The target is an Arm DNA-binding domain-containing protein from Muribaculaceae, possibly just one domain of it. The site spans strands, loops and a helix, mixing hydrophobic and charged side chains.

Target sequence: MKKNTFKVLFYLRGNHVNKDGTSAIMIRISIDGEIEQLTSKLYVDPKVWDTKRGRANGRSAKILELNGRLQDIDVSNI

The binder is an antibody Fv that starts as: VH: QVQLLESGAVLARPGTSVKISCKASGFLLIVSVMHWVKQRPGQGLEWIGGNNIRNGKTMYDPKFQGRVTITADTSTSTVFMELSSLRSEDTAVYYCARRLGGLLEYWGQGTLVTVSS VL: DIQMTQSPSSLSASVGDRVTITCKASQDISNRLSWYQQKPEKAPKSLIYYGSLLEDGVPSRFSGSGSGTDYTLTISSLQPEDFATYYCLQGYSSPWTFGGGTKVEIK

This is the structural model for those sequences.
């Protein structure tokens, strides 16, 4: 039967690491099977990325700011 | 490639309404938030408002509240802005833009609306 | 409403000069600030987002800095193609508000 599903997923572009060791954070948006993928225009050290949460681990100002930016994108598309 | 193509220039009389379109290609409109920006001749940029297309939620600058309506048609991948009770200070270029977080990432080419008596 | 005070309103500079444009917000906007370049009769083009991050394809001579209420766009070595008007935008709180703009003229 028809589902009304909407999901936002943040994930790393694993095959593309910048010279400074960071990876681009991508956005996958899906609604009822339709999928869009785009860049968040944010970057993170892959060593601190939590794939399950789609967020960075840690409590530094840099990490909190990053996760806040991801939350802004998440909320604006909900 | 992402493109936003706006409708053509409009000449309107005071007291009437205008409805401008912004056709999106290269992305899914249904998962987007689209904003509109005004620029009077020789003046700066002024934010009008936006629309979350999936849920229909809108935001408007109070200066435009009650005169502006932002809508969308996902079947044609098009966003609209309607401005009513036109006056001479509404003569401006109107831009549509796709939002990403706090950024207006992609912009239409602009639609000139001229309001003259 | 958050007021964005952008300065200067205009400036003239020579090729190779360092140019600095500032925006002050009437309250903390938590780096939800973006910078745009607009050339005559063209749509604005995004340059900087989240206060300091460059858009793809923007030359590295452009940089953004600041936090809280005070933000700066810097062009480290002005080029002839940088003739344009620059705007900041806060995207923290509705209504979103632009700075008044800075017209950069090349001598």
């Amino acid at each position: 039967m028809k589902k009304n599903t909407f999901k936002v997923l943040f994930y790393l572009r694993g095959n593309h690491v910048n010279k400074d060791g960071t990876s681009a954070i991508m956005i996958r948006i899906s609604i009822d099977g339709e999928i869009e993928q785009l860049t968040s225009k944010l970057y993170v050290d892959p060593k601190v990325w939590d794939t399950k949460r789609g967020r960075a681990n840690g409590r530094s100002a840099k990490i909190l700011e990053l996760n806040g930016r991801l939350q802004d994108i998440d909320v604006s598309n909900i | 490639q992402v493109q936003l193509l706006e409708s053509g220039a409009v000449l309107a009389r005071p007291g009437t309404s205008v409805k401008i379109s912004c056709k999106a290609s290269g992305f899914l409109l249904i998962v987007s938030v689209m904003h509109w920006v005004k620029q009077r001749p020789g003046q700066g940029l002024e934010w009008i408002g936006g629309n979350n297309i999936r849920n229909g939620k809108t935001m408007y600058d109070p200066k435009f509240q009650g005169r502006v309506t932002i809508t969308a048609d996902t079947s044609t991948s098009t966003v609209f802005m309607e401005l009513s009770s036109l006056r001479s200070e509404d003569t401006a270029v109107y831009y549509c833009a796709r939002r990403l977080g706090g950024l207006l990432e992609y912009w239409g080419q602009g639609t000139l609306v001229t309001v003259s008596s | 409403d958050i007021q964005m005070t952008q300065s200067p309103s205009s400036l003239s500079a020579s090729v190779g000069d360092r140019v600095t444009i500032t925006c002050k917000a009437s309250q903390d906007i938590s780096n939800r600030l973006s910078w745009y370049q607009q050339k005559p009769e063209k749509a604005p083009k995004s340059l900087i987002y989240y206060g300091s991050l460059l858009e793809d394809g923007v030359p590295s001579r452009f940089s953004g800095s600041g936090s809280g209420t005070d933000y700066t766009l810097t062009i480290s070595s002005l080029q002839p193609e940088d003739f344009a008007t620059y705007y900041c935008l806060q995207g923290y709180s509705s209504p979103w508000t632009f700075g008044g703009g800075t017209k950069v003229e090349i001598k």

All structures and binding outcomes here are computed, not measured. Numbering runs sequentially along each chain rather than by an antibody scheme.

In the starting model, heavy-chain L28, I30 and V31 lie against the target strands around I31 and E36, while heavy-chain R54 reaches target F6, I31 and I78. Both chains surround target K41, and the light chain meets the target helix at E65, R69 and D72. Each variant is built on and compared with the current lead, initially this design.

What does heavy-chain G101R do to complex formation? It is predicted to leave it about unchanged. The CDR-H3 glycine only grazes target I73, whereas arginine hydrogen-bonds to the backbone of target T39 and lies against S40 and the like-charged K41. The pose shifts, with target I78 trading heavy-chain R54 for H35 and W47. Gains and costs may cancel, and the change is not kept.

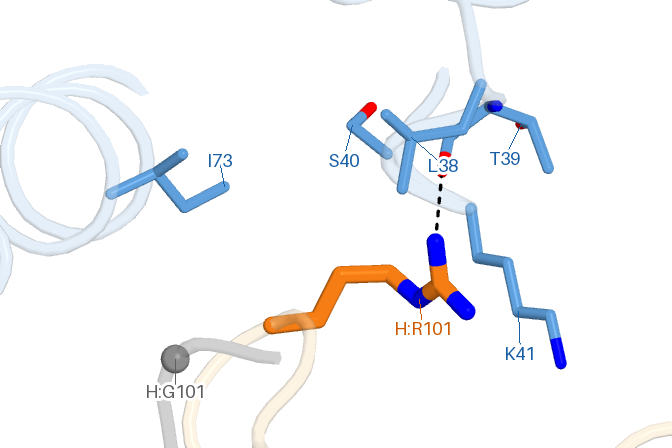
Heavy-chain G101R, with the old residue in gray, the new in orange, and target L38, T39, S40, K41 and I73 in blue. The close-ups each come from a single predicted structure, whose polar contacts are dashed; the text counts only contacts that most of the models share.

Suppose heavy-chain R54S were present: would the antibody be a poorer binder? Yes, a far poorer one is predicted. The CDR-H2 arginine rests against target F6, I31 and I78 and hydrogen-bonds to the I78 backbone. Serine is probably too short to do this, though the variant cannot be placed reliably. R54 stays.

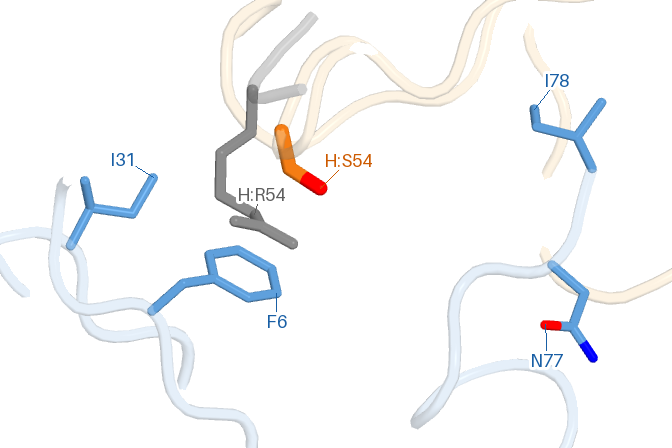
Heavy-chain R54S with target F6, I31, N77 and I78.

Does the heavy-chain R54E variant still hold onto the target as well as before? No, it is predicted to hold on far less well, and it is dropped. Glutamate shortens the side chain that reaches target F6, I31 and I78 and reverses its charge. Either could matter, and no dependable pose emerges to separate them.

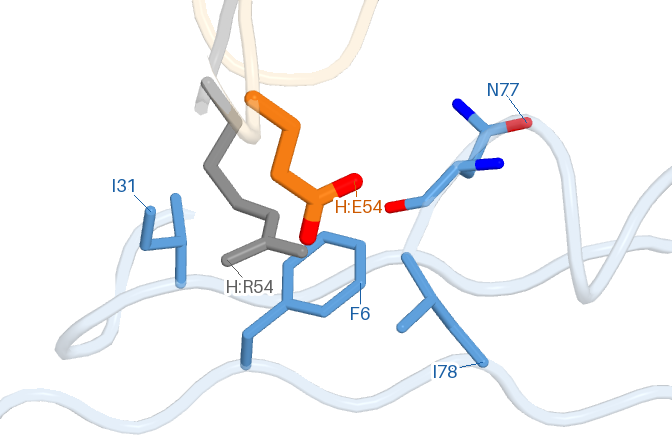
Heavy-chain R54E laid onto the earlier design's pose, with target F6, I31, N77 and I78.

How would light-chain Y49R affect complex formation? It is predicted to be disfavoured. This framework tyrosine lies against target K41 and hydrogen-bonds to its backbone. Arginine would bring positive charge beside that lysine, so repulsion is plausible, although the variant's geometry is uncertain. The current lead stands.

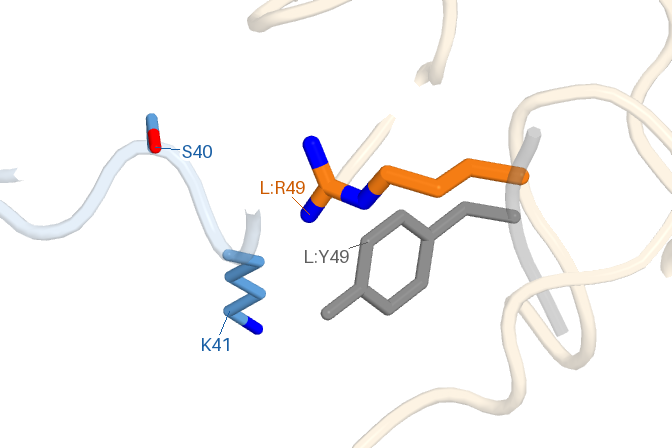
Light-chain Y49R with target S40 and K41.

Would light-chain S30T make a poorer binder? No, predicted binding is about as good as before. The CDR-L1 serine's backbone hydrogen-bonds to target R69, while threonine makes no lasting contact. Heavy-chain R54 and N55 also lose their bonds to target I78, suggesting that these links are dispensable. The change is not adopted.

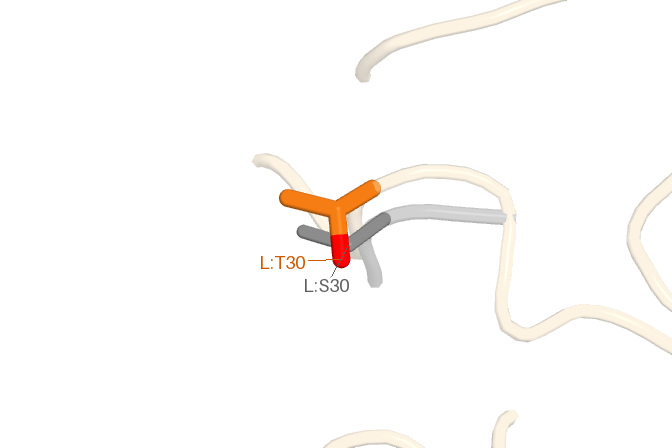
Light-chain S30T, with no target residue near enough to draw.

Does the heavy-chain E105D variant hold on as well as the current lead? Yes, about as well in the prediction. The shorter CDR-H3 aspartate still touches target K41 but loses glutamate's salt bridge, and heavy-chain R98 loses its bridge to target E36. Negative charge near the lysine may be enough. E105 is retained.

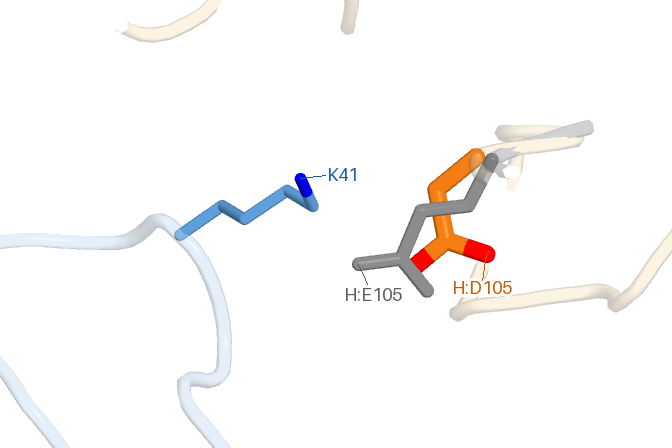
Heavy-chain E105D with target K41.

What is the effect of light-chain Y49V on complex formation? Essentially none is predicted. Valine keeps contact with target K41 without tyrosine's backbone hydrogen bond. Elsewhere, light-chain R32 gains a bond to the target G68 backbone, and heavy-chain L100 leaves target I73. An uncharged contact seems sufficient here, which also fits the arginine result. Y49 stays.

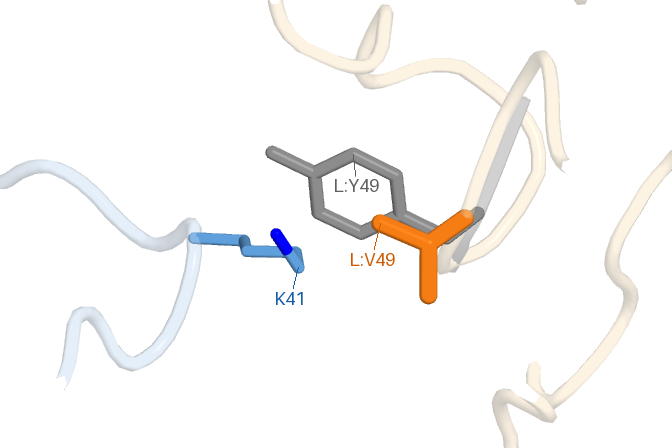
Light-chain Y49V with target K41.

Suppose heavy-chain R99E were present: would binding be poorer? No, it is predicted to be better, and this variant becomes the current lead. The CDR-H3 arginine only brushes target S76, and glutamate only brushes S76 and I78. The pose shifts, however: heavy-chain V33, H35 and N52 close against target I78, while heavy-chain R54 releases target I31 and I78. Replacing a bulky positive side chain with an acid may help the target's terminal isoleucine settle against the heavy chain.

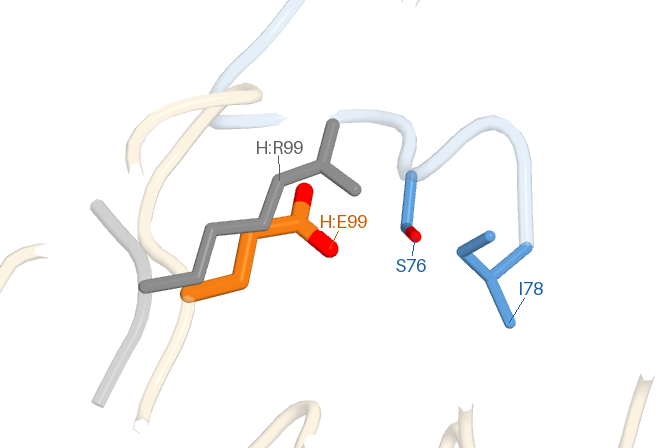
Heavy-chain R99E with target S76 and I78.

With heavy-chain G101L, does the antibody hold on as well as before? No, its predicted hold is far weaker, with no trustworthy pose. In the current lead, this glycine's backbone hydrogen-bonds to target R69. Arginine was tolerated earlier, so size alone is an incomplete explanation. The shifted pose may leave less room, or leucine may suit the polar surroundings poorly. G101 remains.

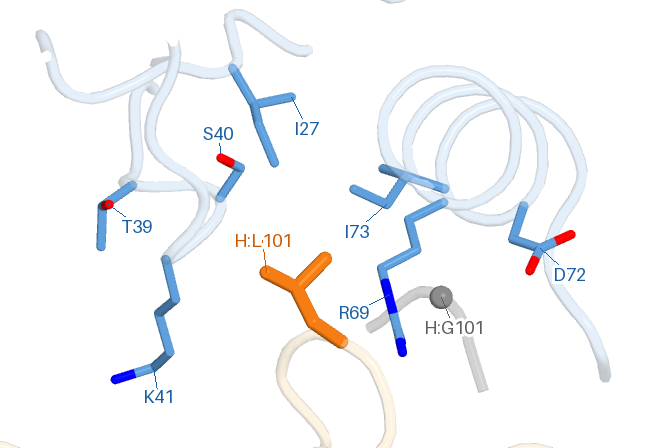
Heavy-chain G101L with target residues including K41, R69, D72 and I73.

How does heavy-chain G50Y affect complex formation? It is predicted to be strongly disfavoured. The CDR-H2 glycine scarcely meets target I78, and tyrosine finds no stable contact. Although heavy-chain R54 picks up target N77, target I78 loses its packing with heavy-chain V33 and H35 and its backbone bond to N52. The ring probably crowds the space that the isoleucine needs, and the change is dropped.

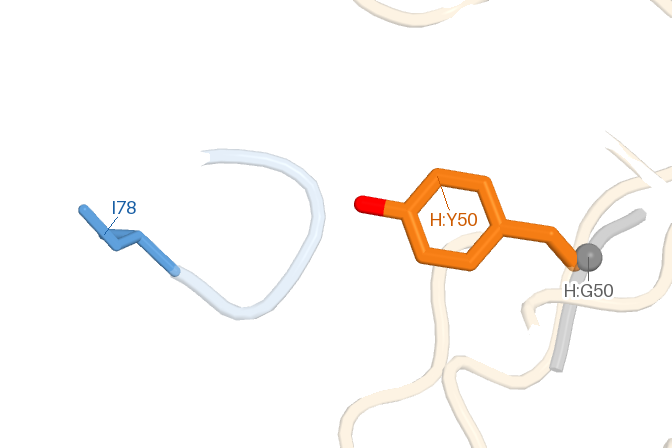
Heavy-chain G50Y with target I78.

Would heavy-chain R54N make the antibody a poorer binder? Yes, a much poorer one by computation, so R54 stays. Arginine now rests against target F6, and the asparagine variant has no reliable placement. Together with serine and glutamate, this suggests a need for arginine's reach, its positive charge, or both.

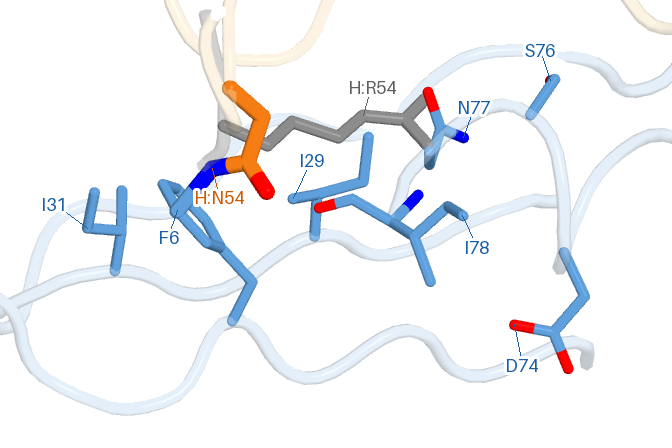
Heavy-chain R54N with target residues including F6, I31, D74 and I78.

Does the heavy-chain I30R variant still hold onto the target as well? Yes, and it is predicted to hold even better, making it the current lead. Both side chains lie against target I31 from CDR-H1. Heavy-chain R54 gains a bond to the target I73 backbone, while light-chain L53 leaves target R69. Arginine's hydrocarbon stem may preserve the packing while its charge complements nearby target D32 and E34, though no salt bridge appears.

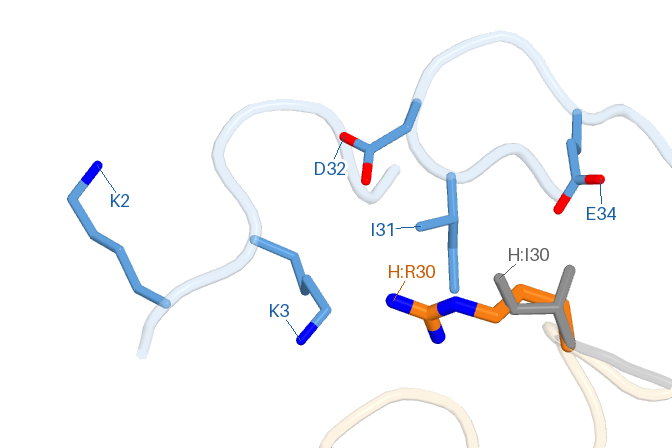
Heavy-chain I30R with target K2, K3, I31, D32 and E34.

What does heavy-chain G102A do to complex formation? It is predicted to be strongly favoured, and the change joins the current lead. The CDR-H3 glycine skims target R69, and alanine merely skims D72. Elsewhere, heavy-chain W47 meets target I78, heavy-chain E99 hydrogen-bonds to target S76, and heavy-chain L100 meets target K41. Target R69 loses its bonds to the loop's backbone and its contact with light-chain Y49. Alanine restricts backbone freedom, so it may steady a better-fitting loop shape.

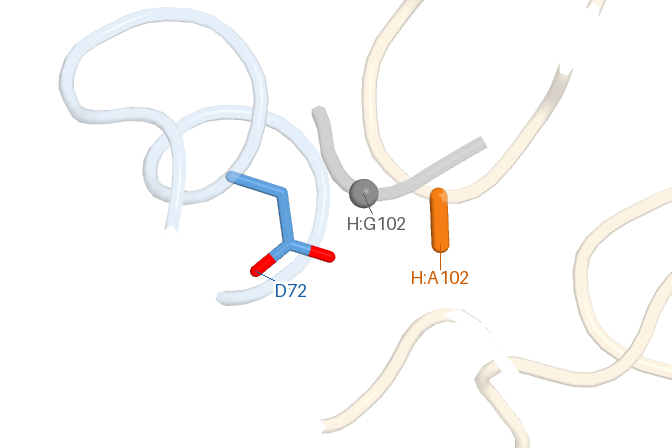
Heavy-chain G102A with target D72.

Suppose heavy-chain E105Q were present: would binding suffer? Yes, it is predicted to be far poorer. Glutamate forms a salt bridge with target K41, which the similarly sized but neutral glutamine hardly touches. Light-chain Y50 also loses its hold on target D72. Since aspartate was tolerated earlier, charge appears to matter more than length. E105 is kept.

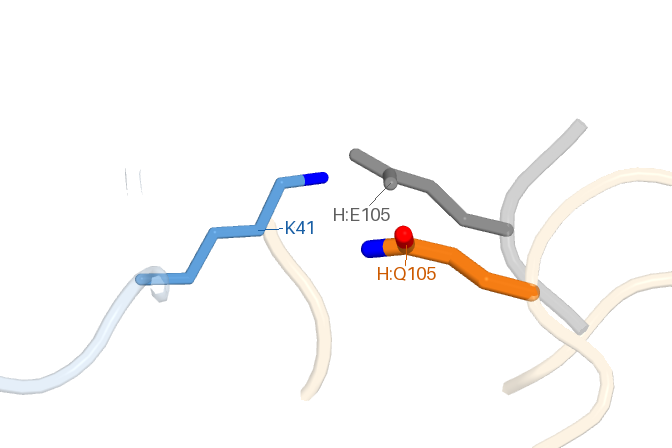
Heavy-chain E105Q with target K41.

Does the heavy-chain E99T variant hold on as well as before? No, its modelled hold is much weaker. Threonine loses glutamate's hydrogen bond to target S76, heavy-chain W47 leaves target I78, and light-chain Y92 and W96 lose their bonds to target N77. New contacts with target S40 and E65 apparently cannot compensate. Glutamate, which stays, may position the target's whole tail.

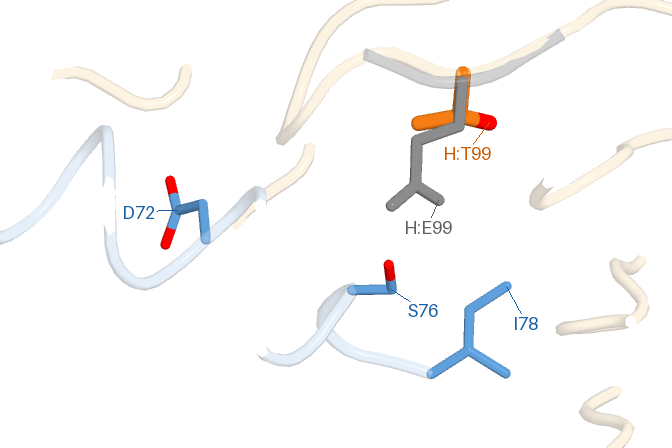
Heavy-chain E99T with target D72, S76 and I78.

How would heavy-chain H35F affect complex formation? It is predicted to be strongly disfavoured, and the change is not kept. Either ring lies against target I78, so that contact does not explain the result. Hydrogen bonds form from heavy-chain N52 to target S76 and from light-chain N31 to target E65, but the heavy-chain W47, E99 and L100 contacts gained with G102A disappear. The smaller, polar histidine may support that arrangement.

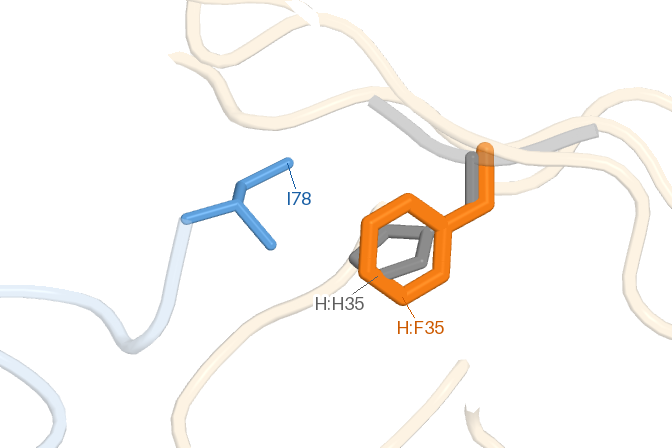
Heavy-chain H35F with target I78.

The best design overall carries heavy-chain I30R, R99E and G102A. It is predicted to bind far better than the starting design, and its interface is modelled with confidence.

Final sequence: VH: QVQLLESGAVLARPGTSVKISCKASGFLLRVSVMHWVKQRPGQGLEWIGGNNIRNGKTMYDPKFQGRVTITADTSTSTVFMELSSLRSEDTAVYYCARELGALLEYWGQGTLVTVSS VL: DIQMTQSPSSLSASVGDRVTITCKASQDISNRLSWYQQKPEKAPKSLIYYGSLLEDGVPSRFSGSGSGTDYTLTISSLQPEDFATYYCLQGYSSPWTFGGGTKVEIK

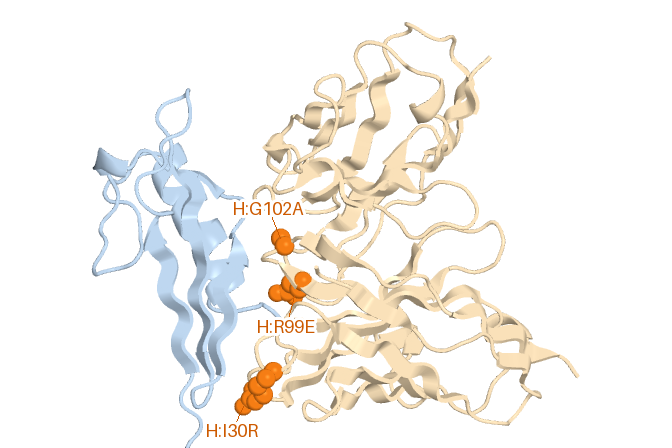
The final complex, with the target in pale blue, the binder in pale orange, and side chains that differ from the start as orange spheres.

What, then, does this target want from a binder? The predictions favour a snug seat for its terminal I78, lined by heavy-chain V33, H35, W47, N52, K57 and M59, with glycine at position 50 apparently leaving room. Beside it, heavy-chain E99 hydrogen-bonds to target S76, and light-chain G91, Y92 and W96 hold target N77. Alanine is preferred to glycine at heavy-chain 102, probably for the loop shape it supports.

Along the target strands, the favoured design uses hydrophobic heavy-chain L28 and V31, with long arginines at 30 and 54 against target I31 and F6. Target K41 is best met by an acid at heavy-chain 105, alongside light-chain E55 and an uncharged residue at light-chain 49.

The predictions argue against arginine at light-chain 49 and, in the heavy chain, against shortening R54, neutralising E105, or placing phenylalanine at 35, tyrosine at 50, threonine at 99 or leucine at 101.